User: What is the target, and where is its site?

Reply: It is an orphan protein from Vibrionales, possibly just one domain. The site is mostly helical, mixing leucines and phenylalanines with charged residues.

User: Here is the target: MKRRKDIFNAFFKAQDRFQLAAPSGFEPDVIHDYIHWGMVLSSSYEHEAEDENLLLCELFLRQVYFHLLEAIQDPTRTRTFRRVCLDSVHTPLFCLKRYYYQFEHGDVKFLQLQQQLRLIQTFLD
And here is the starting nanobody: DVQLVESGGGLVQAGGSLRVSCAASGRTSRILLMGWFRQAPGKEREFVAAIVWIDGETYYADSVKGRFTISRDSAKNTVYLQMNSLKPEDTAVYYCAAMSADSVLSSPPSGLDYYWGQGTQVTVSS

Modelled complex:
């Protein structure tokens, strides 16, 4: 209970900082901190976890992934911020792969997520 | 913190269509999921459909798959439920629900509470 609330507070603090303009030179710190706490929070709801809740696991993983995709495409973000997001997006994508591959037809769902990233990468090139 | 206002309910003949909508206001920045539940007289409230707010991924109860479509307008913080091929069994009060991450900070750790609308009556006559 108390530990979950501490993780939850850390996650939303990191998310709020991610959504704001990162201080120059701190882009990796802001982005990696958000990803870190997103992965910690989502793993606390995984299959066989004490407080298993697969819906919340999925929702938090998707939130981190799609926030990164949004940031990569957002022209109001600095080029450094967008590049670090692009360099880091494979971390939550891997967690989403692991999540969906435990389900029948989960590979289809994962391939859709991967396709969205590939399309963004193609547009940037 | 989050207020939900439903609209669009009413009376419709079997086989007909109806669209309900729900607008969210207040502290909407942390909405994770929006959706619809329904409750027929004497029955428990049951899940109908949900949409993941960040990406638009959708989920449906088996009883409505292929007939109902949930969608969103993220700029308006509004979710829609298009109900086609309606059956008398679909008669219920339809409740808009929003799962917000803010409720985890104020709730027991076993789950997130939903914010609920007041409900809108959908009646399907034979």
């Amino acid at each position: 209970m108390k530990r979950r609330k501490d993780i939850f507070n850390a996650f939303f603090k990191a998310q709020d900082r991610f959504q704001l303009a990162a201080p120059s030179g701190f882009e990796p710190d802001v982005i990696h901190d958000y990803i870190h706490w997103g992965m910690v929070l989502s793993s606390s709801y995984e299959h066989e976890a004490e407080d298993e809740n697969l819906l919340l696991c999925e929702l938090f993983l998707r939130q981190v992934y799609f926030h990164l995709l949004e940031a990569i495409q957002d022209p109001t973000r600095t080029r450094t911020f967008r590049r670090v997001c692009l360099d880091s997006v494979h971390t939550p994508l891997f967690c989403l792969k692991r999540y969906y591959y435990q389900f029948e037809h989960g590979d289809v769902k994962f391939l859709q997520l991967q396709q969205q990233l590939r399309l963004i990468q193609t547009f940037l090139d | 913190d989050v207020q939900l206002v439903e609209s669009g309910g009413g009376l419709v003949q079997a086989g007909g269509s109806l669209r309900v909508s729900c607008a969210a206001s207040g502290r909407t920045s942390r909405i994770l999921l929006m959706g619809w539940f329904r409750q027929a007289p004497g029955k428990e409230r049951e899940f109908v459909a949900a949409i993941v707010w960040i990406d638009g991924e959708t989920y449906y109860a088996d009883s409505v798959k292929g007939r109902f479509t949930i969608s969103r307008d993220s700029a308006k913080n509004t979710v829609y439920l298009q109900m086609n091929s309606l059956k008398p069994e679909d008669t219920a009060v339809y409740y808009c629900a929003a799962m917000s991450a803010d409720s985890v900070l104020s709730s027991p750790p076993s789950g997130l509470d939903y914010y609920w609308g007041q409900g809108t009556q959908v009646t399907v006559s034979s």
How should I read the outcomes?

Reply: Every structure and outcome is a computed view of the interface, not a laboratory measurement. Numbering runs sequentially along each chain, without an antibody scheme. Each variant edits the reference, the best design so far, and is compared with it.

User: What would you anticipate from p.Ile54Val in the binder?

Reply: A large predicted decline. In CDR2, Ile54 rests against target Gln63, Phe66 and His67. Valine is one carbon shorter and may fill that space less well, but the variant has no reliable pose to confirm this.

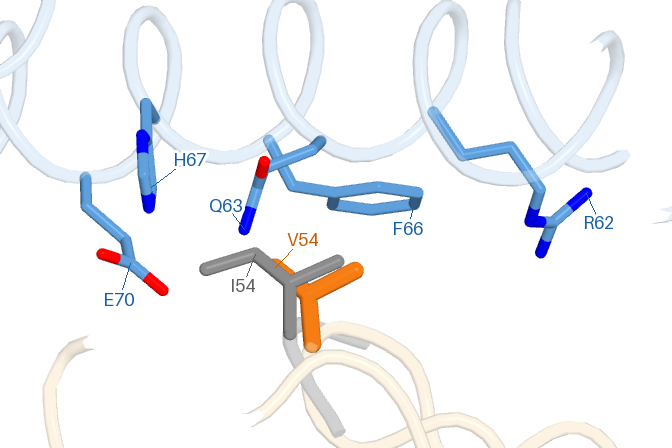
p.Ile54Val beside target Gln63, Phe66 and His67, with the old side chain gray, the new orange and target residues blue. Dashes in these pictures mark polar contacts in a single prediction; some don't hold up in repeat predictions, and the text doesn't count them.

User: Rate p.Pro109Leu: helps, hurts or neutral?

Reply: It hurts predicted binding badly, leaving the pose uncertain. Binder Pro109 only grazes target Arg4, so contacts explain little. Proline's rigid ring may help shape CDR3.

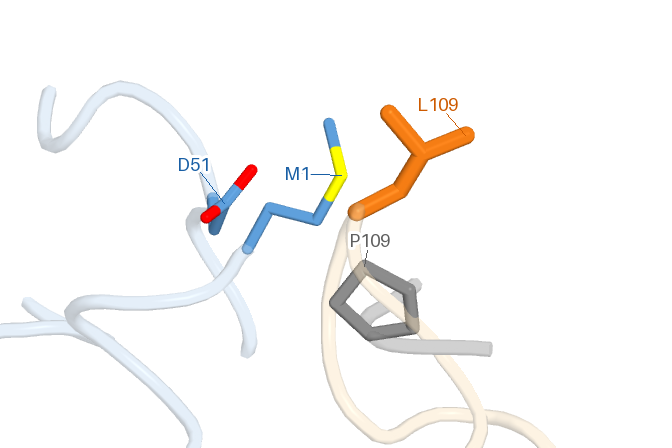
p.Pro109Leu with target Met1 and Asp51.

User: Would p.Arg30Lys bind any differently from the reference?

Reply: Yes, far more weakly, the prediction says, with no dependable pose. Arg30 in CDR1 lies against target Phe12 and forms a salt bridge with Asp16. Lysine keeps the charge but lacks the flat guanidinium group, which may suit that aromatic neighbor.

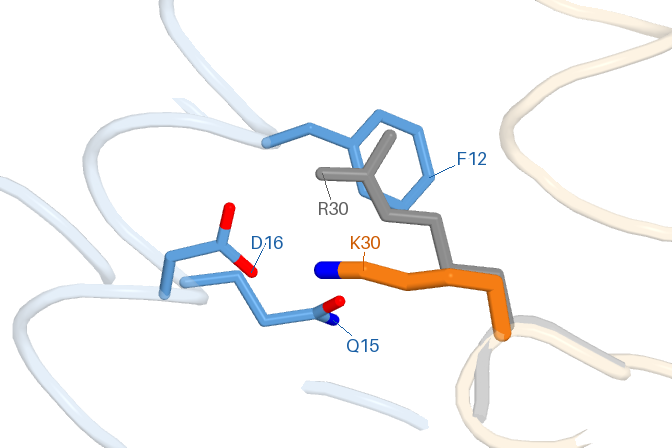
p.Arg30Lys laid onto the earlier pose, with target Phe12, Gln15 and Asp16.

User: Does p.Tyr59Lys sacrifice binding strength?

Reply: No, predicted strength improves, and this becomes the reference. Tyr59 in CDR2 hydrogen-bonds to target Glu58. Lysine makes a salt bridge there instead and lays its chain against target Leu55. Matching the acid with a positive charge probably explains the gain.

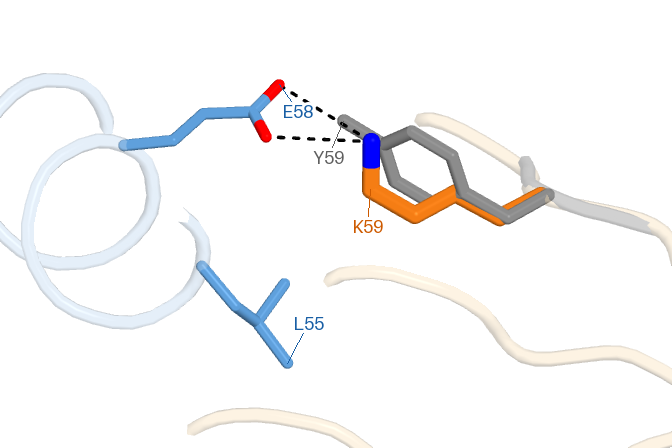
p.Tyr59Lys with target Leu55 and Glu58.

User: What happens with p.Leu33Phe, p.Glu57Ile, p.Ser107Asp and p.Tyr114Phe together?

Reply: Predicted binding falls sharply, and no trustworthy pose emerges. Isoleucine cannot keep Glu57's salt bridges to target Arg62 and Lys109, and phenylalanine may crowd target Leu59, where Leu33 sits. Binder Ser107 and Tyr114 only skim the target. No single edit can be blamed.

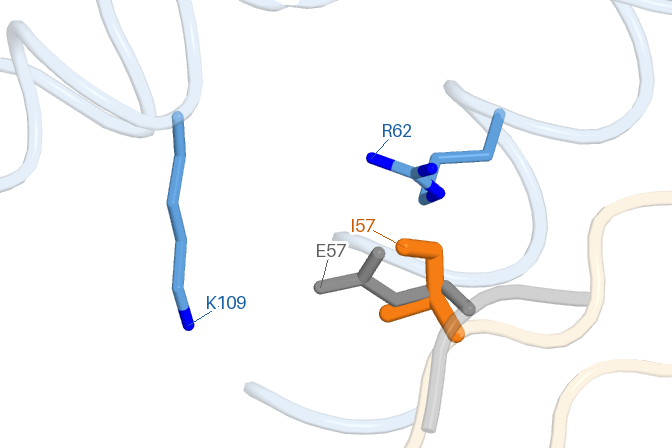
p.Glu57Ile with target Arg62 and Lys109.

User: What would you expect from p.Asp55Glu, p.Glu57Gln, p.Ser107Leu and p.Leu112Trp?

Reply: A steep predicted decline, with the placement unresolved. The edits lengthen one acidic partner of target Arg62, neutralize the other, enlarge the peripheral Ser107, and put a bulky ring where Leu112 meets target Leu55 and Leu56. Any could contribute.

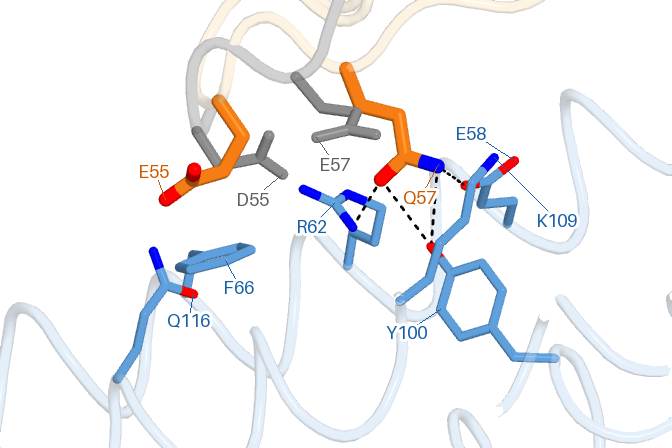
p.Glu57Gln and p.Asp55Glu with target Glu58, Arg62, Phe66 and Lys109.

User: Does p.Asp55Met help, hurt or do neither?

Reply: It hurts greatly in the prediction, which settles on no pose. Binder Asp55 pairs with target Arg62 and touches Phe66. Methionine could suit the ring but cannot form the salt bridge, suggesting that the charge matters.

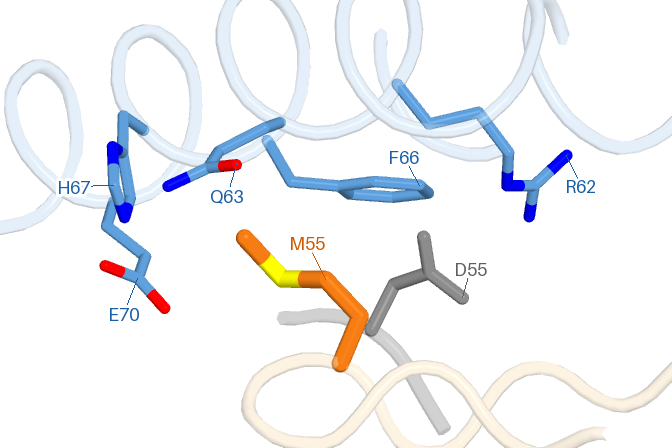
p.Asp55Met with target Arg62, Gln63 and Phe66.

User: Would p.Leu32Phe change binding?

Reply: Yes, it is predicted to be much weaker, without a credible pose. Leu32 in CDR1 nestles against target Phe60. Both side chains are hydrophobic, so the larger, rigid ring may simply fit poorly.

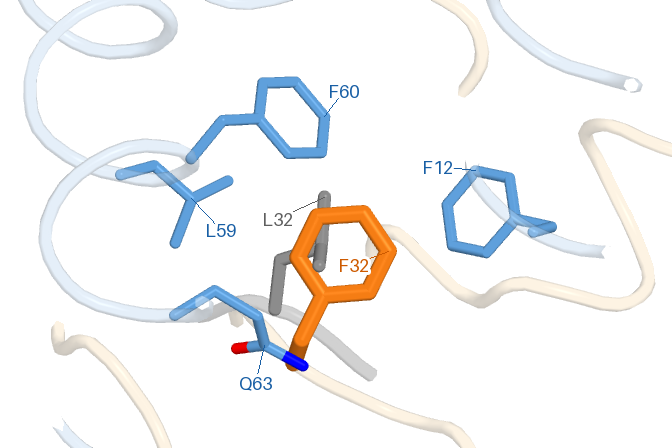
p.Leu32Phe with target Phe12, Leu59, Phe60 and Gln63.

User: Does p.Leu105Phe cost binding strength?

Reply: No, predicted strength improves, making this the reference. Neither the current reference's leucine nor the phenylalanine holds a steady target contact at this CDR3 position. The pose shifts: binder Pro108 gains target Phe12 and Lys13, Pro109 gains Phe12, and binder Val104 leaves target Phe8. The benefit therefore seems indirect.

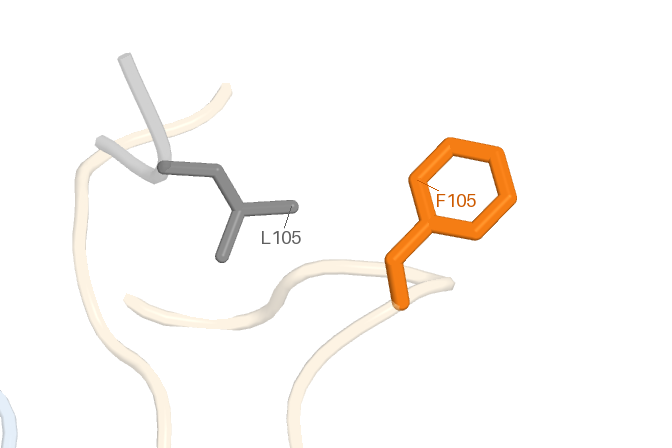
p.Leu105Phe, with the old binder laid onto the new pose and no target residue close enough to draw.

User: What happens with p.Val52Ala, p.Glu57Asp, p.Ala101Gly and p.Ser110Gly?

Reply: Predicted binding drops a long way. Asp57 keeps both salt bridges, and Ala52 brushes target Leu59. The glycines loosen the contacts of Ala101 with target Phe12 and Ser110 with target Lys5. Binder Leu33 also loses target Leu59, and binder Lys59 nears the like-charged target Lys109. Trimming so many side chains may leave the interface underfilled.

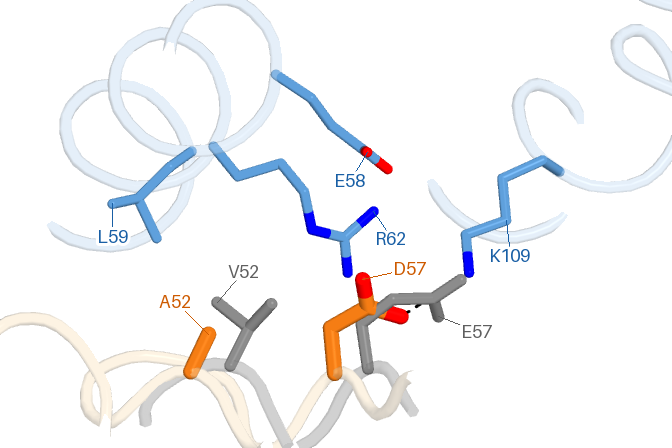
p.Glu57Asp and p.Val52Ala with target Glu58, Leu59, Arg62 and Lys109.

User: What would you anticipate from p.Glu57Ser, p.Ser103Leu, p.Phe105Arg and p.Pro108Ser?

Reply: A large predicted decline, with no convincing pose. Binder positions 103 and 105 have no steady contacts to lose. However, the variant removes the acid facing target Arg62 and Lys109, and the proline lying against target Phe12 and Lys13. Either loss could matter.

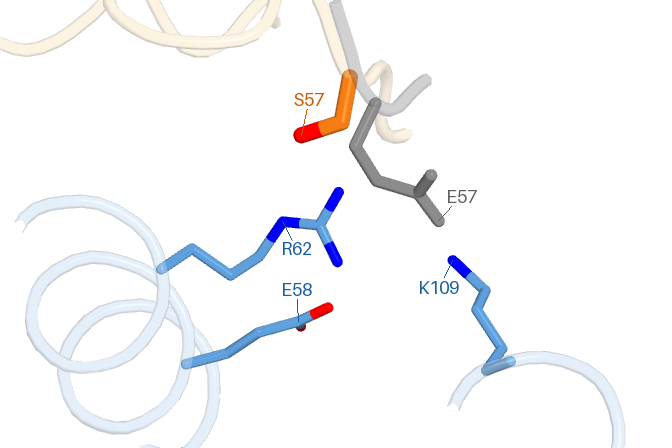
p.Glu57Ser with target Glu58, Arg62 and Lys109.

User: How does p.Ser106Tyr rate?

Reply: It hurts predicted binding. Neither side chain steadily touches the target from this CDR3 position. The pose shifts, with binder Arg30 gaining target Phe12 as Pro108 loses it, and Val52 replacing Leu32 against target Leu59. These exchanges do not clearly explain the decline.

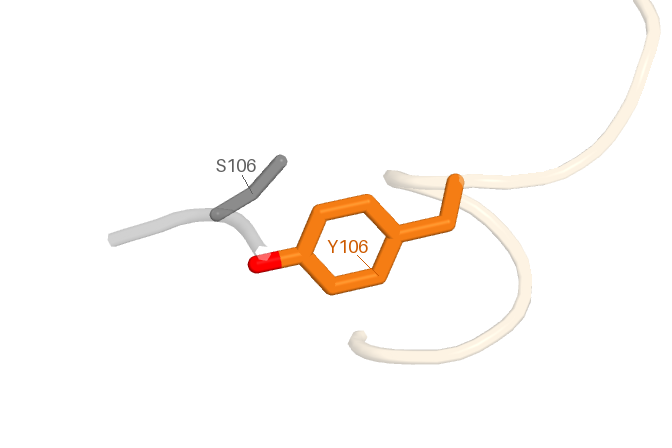
p.Ser106Tyr, with the old binder laid onto the new pose and no target residue close enough to draw.

User: Would p.Met99Ile bind any differently?

Reply: No, predicted binding is about the same, so the reference stays. Met99 in CDR3 leans on target Leu56, while isoleucine only brushes Leu55, Leu56 and Leu59. As the pose shifts, binder Val104 regains target Phe8 and Pro108 loses target Phe12, among other changes that may cancel out.

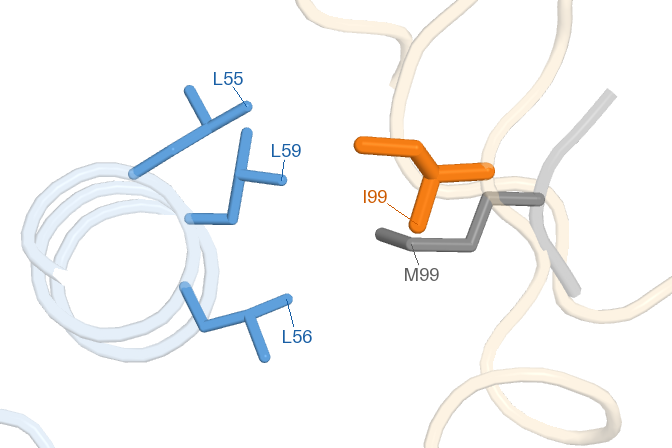
p.Met99Ile with target Leu55, Leu56 and Leu59.

User: Do p.Ile54Val, p.Lys59Arg, p.Ala101Pro and p.Leu112Phe sacrifice strength?

Reply: Yes, predicted strength falls. In a shifted pose, Val54 keeps isoleucine's partners and adds target Arg62, so valine can reach them here. Arg59 retains the bridge to target Glu58 but loses Leu55. Pro101 adds target Phe8, while Phe112 trades it for Leu55. The contacts single out no cause.

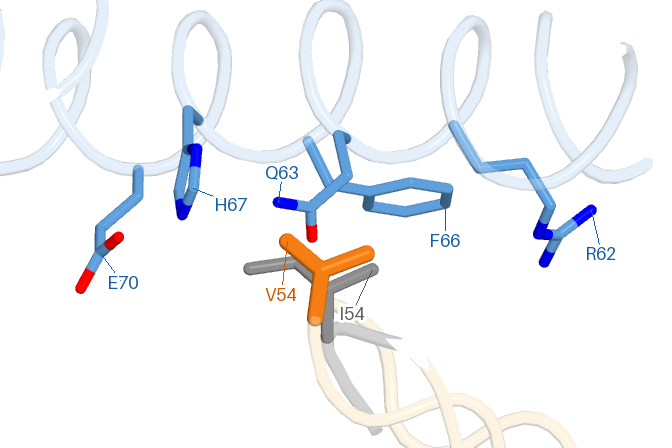
p.Ile54Val with target Arg62, Gln63, Phe66 and His67.

User: What happens with p.Glu57Asp, p.Met99Ile, p.Ala101Gly and p.Phe105Leu?

Reply: Predicted binding goes up, and this becomes the reference. The pose shifts, and the restored Leu105 meets target Lys5 and Phe8. Asp57 bridges only to target Lys109 but still touches Arg62, while Ile99 and Gly101 make light contacts. Binder Arg30, Val52 and Ile54 gain target Phe12, Leu59 and Arg62, respectively. No edit earns the credit alone: Asp57 and Gly101 also appear in a much poorer variant, so context seems to matter.

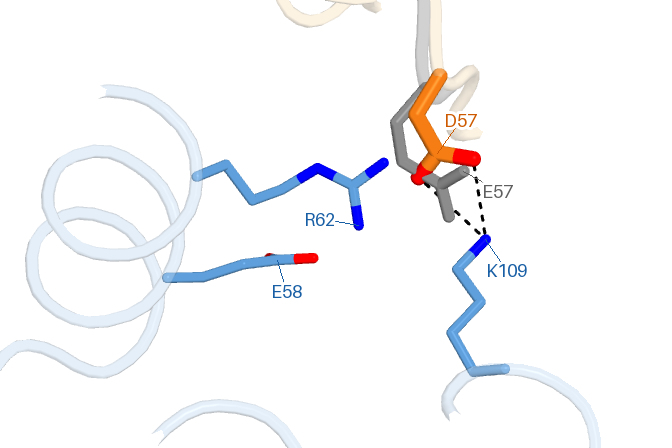
p.Glu57Asp with target Glu58, Arg62 and Lys109.

User: Which design is best overall?

Reply: That one, predicted to bind far better than the start, with a confidently modelled interface. It carries p.Glu57Asp, p.Tyr59Lys, p.Met99Ile and p.Ala101Gly.
Its sequence is: DVQLVESGGGLVQAGGSLRVSCAASGRTSRILLMGWFRQAPGKEREFVAAIVWIDGDTKYADSVKGRFTISRDSAKNTVYLQMNSLKPEDTAVYYCAAISGDSVLSSPPSGLDYYWGQGTQVTVSS

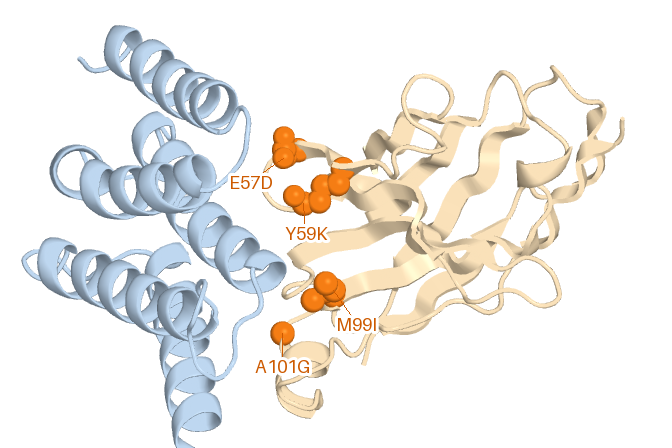
The final complex, target pale blue and binder pale orange, with side chains that differ from the start as orange spheres.

User: What does this target want from a binder?

Reply: The predictions favor matched charges in CDR2: aspartate at binder position 55 for target Arg62, an acid at 57 for target Lys109, and lysine at 59 for target Glu58.

They also favor aliphatic side chains on the hydrophobic surface. Binder Leu32 meets target Phe60, Leu33 and Val52 meet Leu59, and Ile54 meets Phe66 and His67. In CDR3, Val104, Leu105 and Leu112 together cover target Phe8 and Leu56. Keep binder Arg30 against target Phe12, and keep binder Pro109.

They argue against removing the CDR2 acids, though position 57 is only ever changed alongside other edits, and against aromatic rings at binder positions 32 and 106. Even conservative swaps, such as lysine at 30 or valine at 54, can carry a large predicted cost.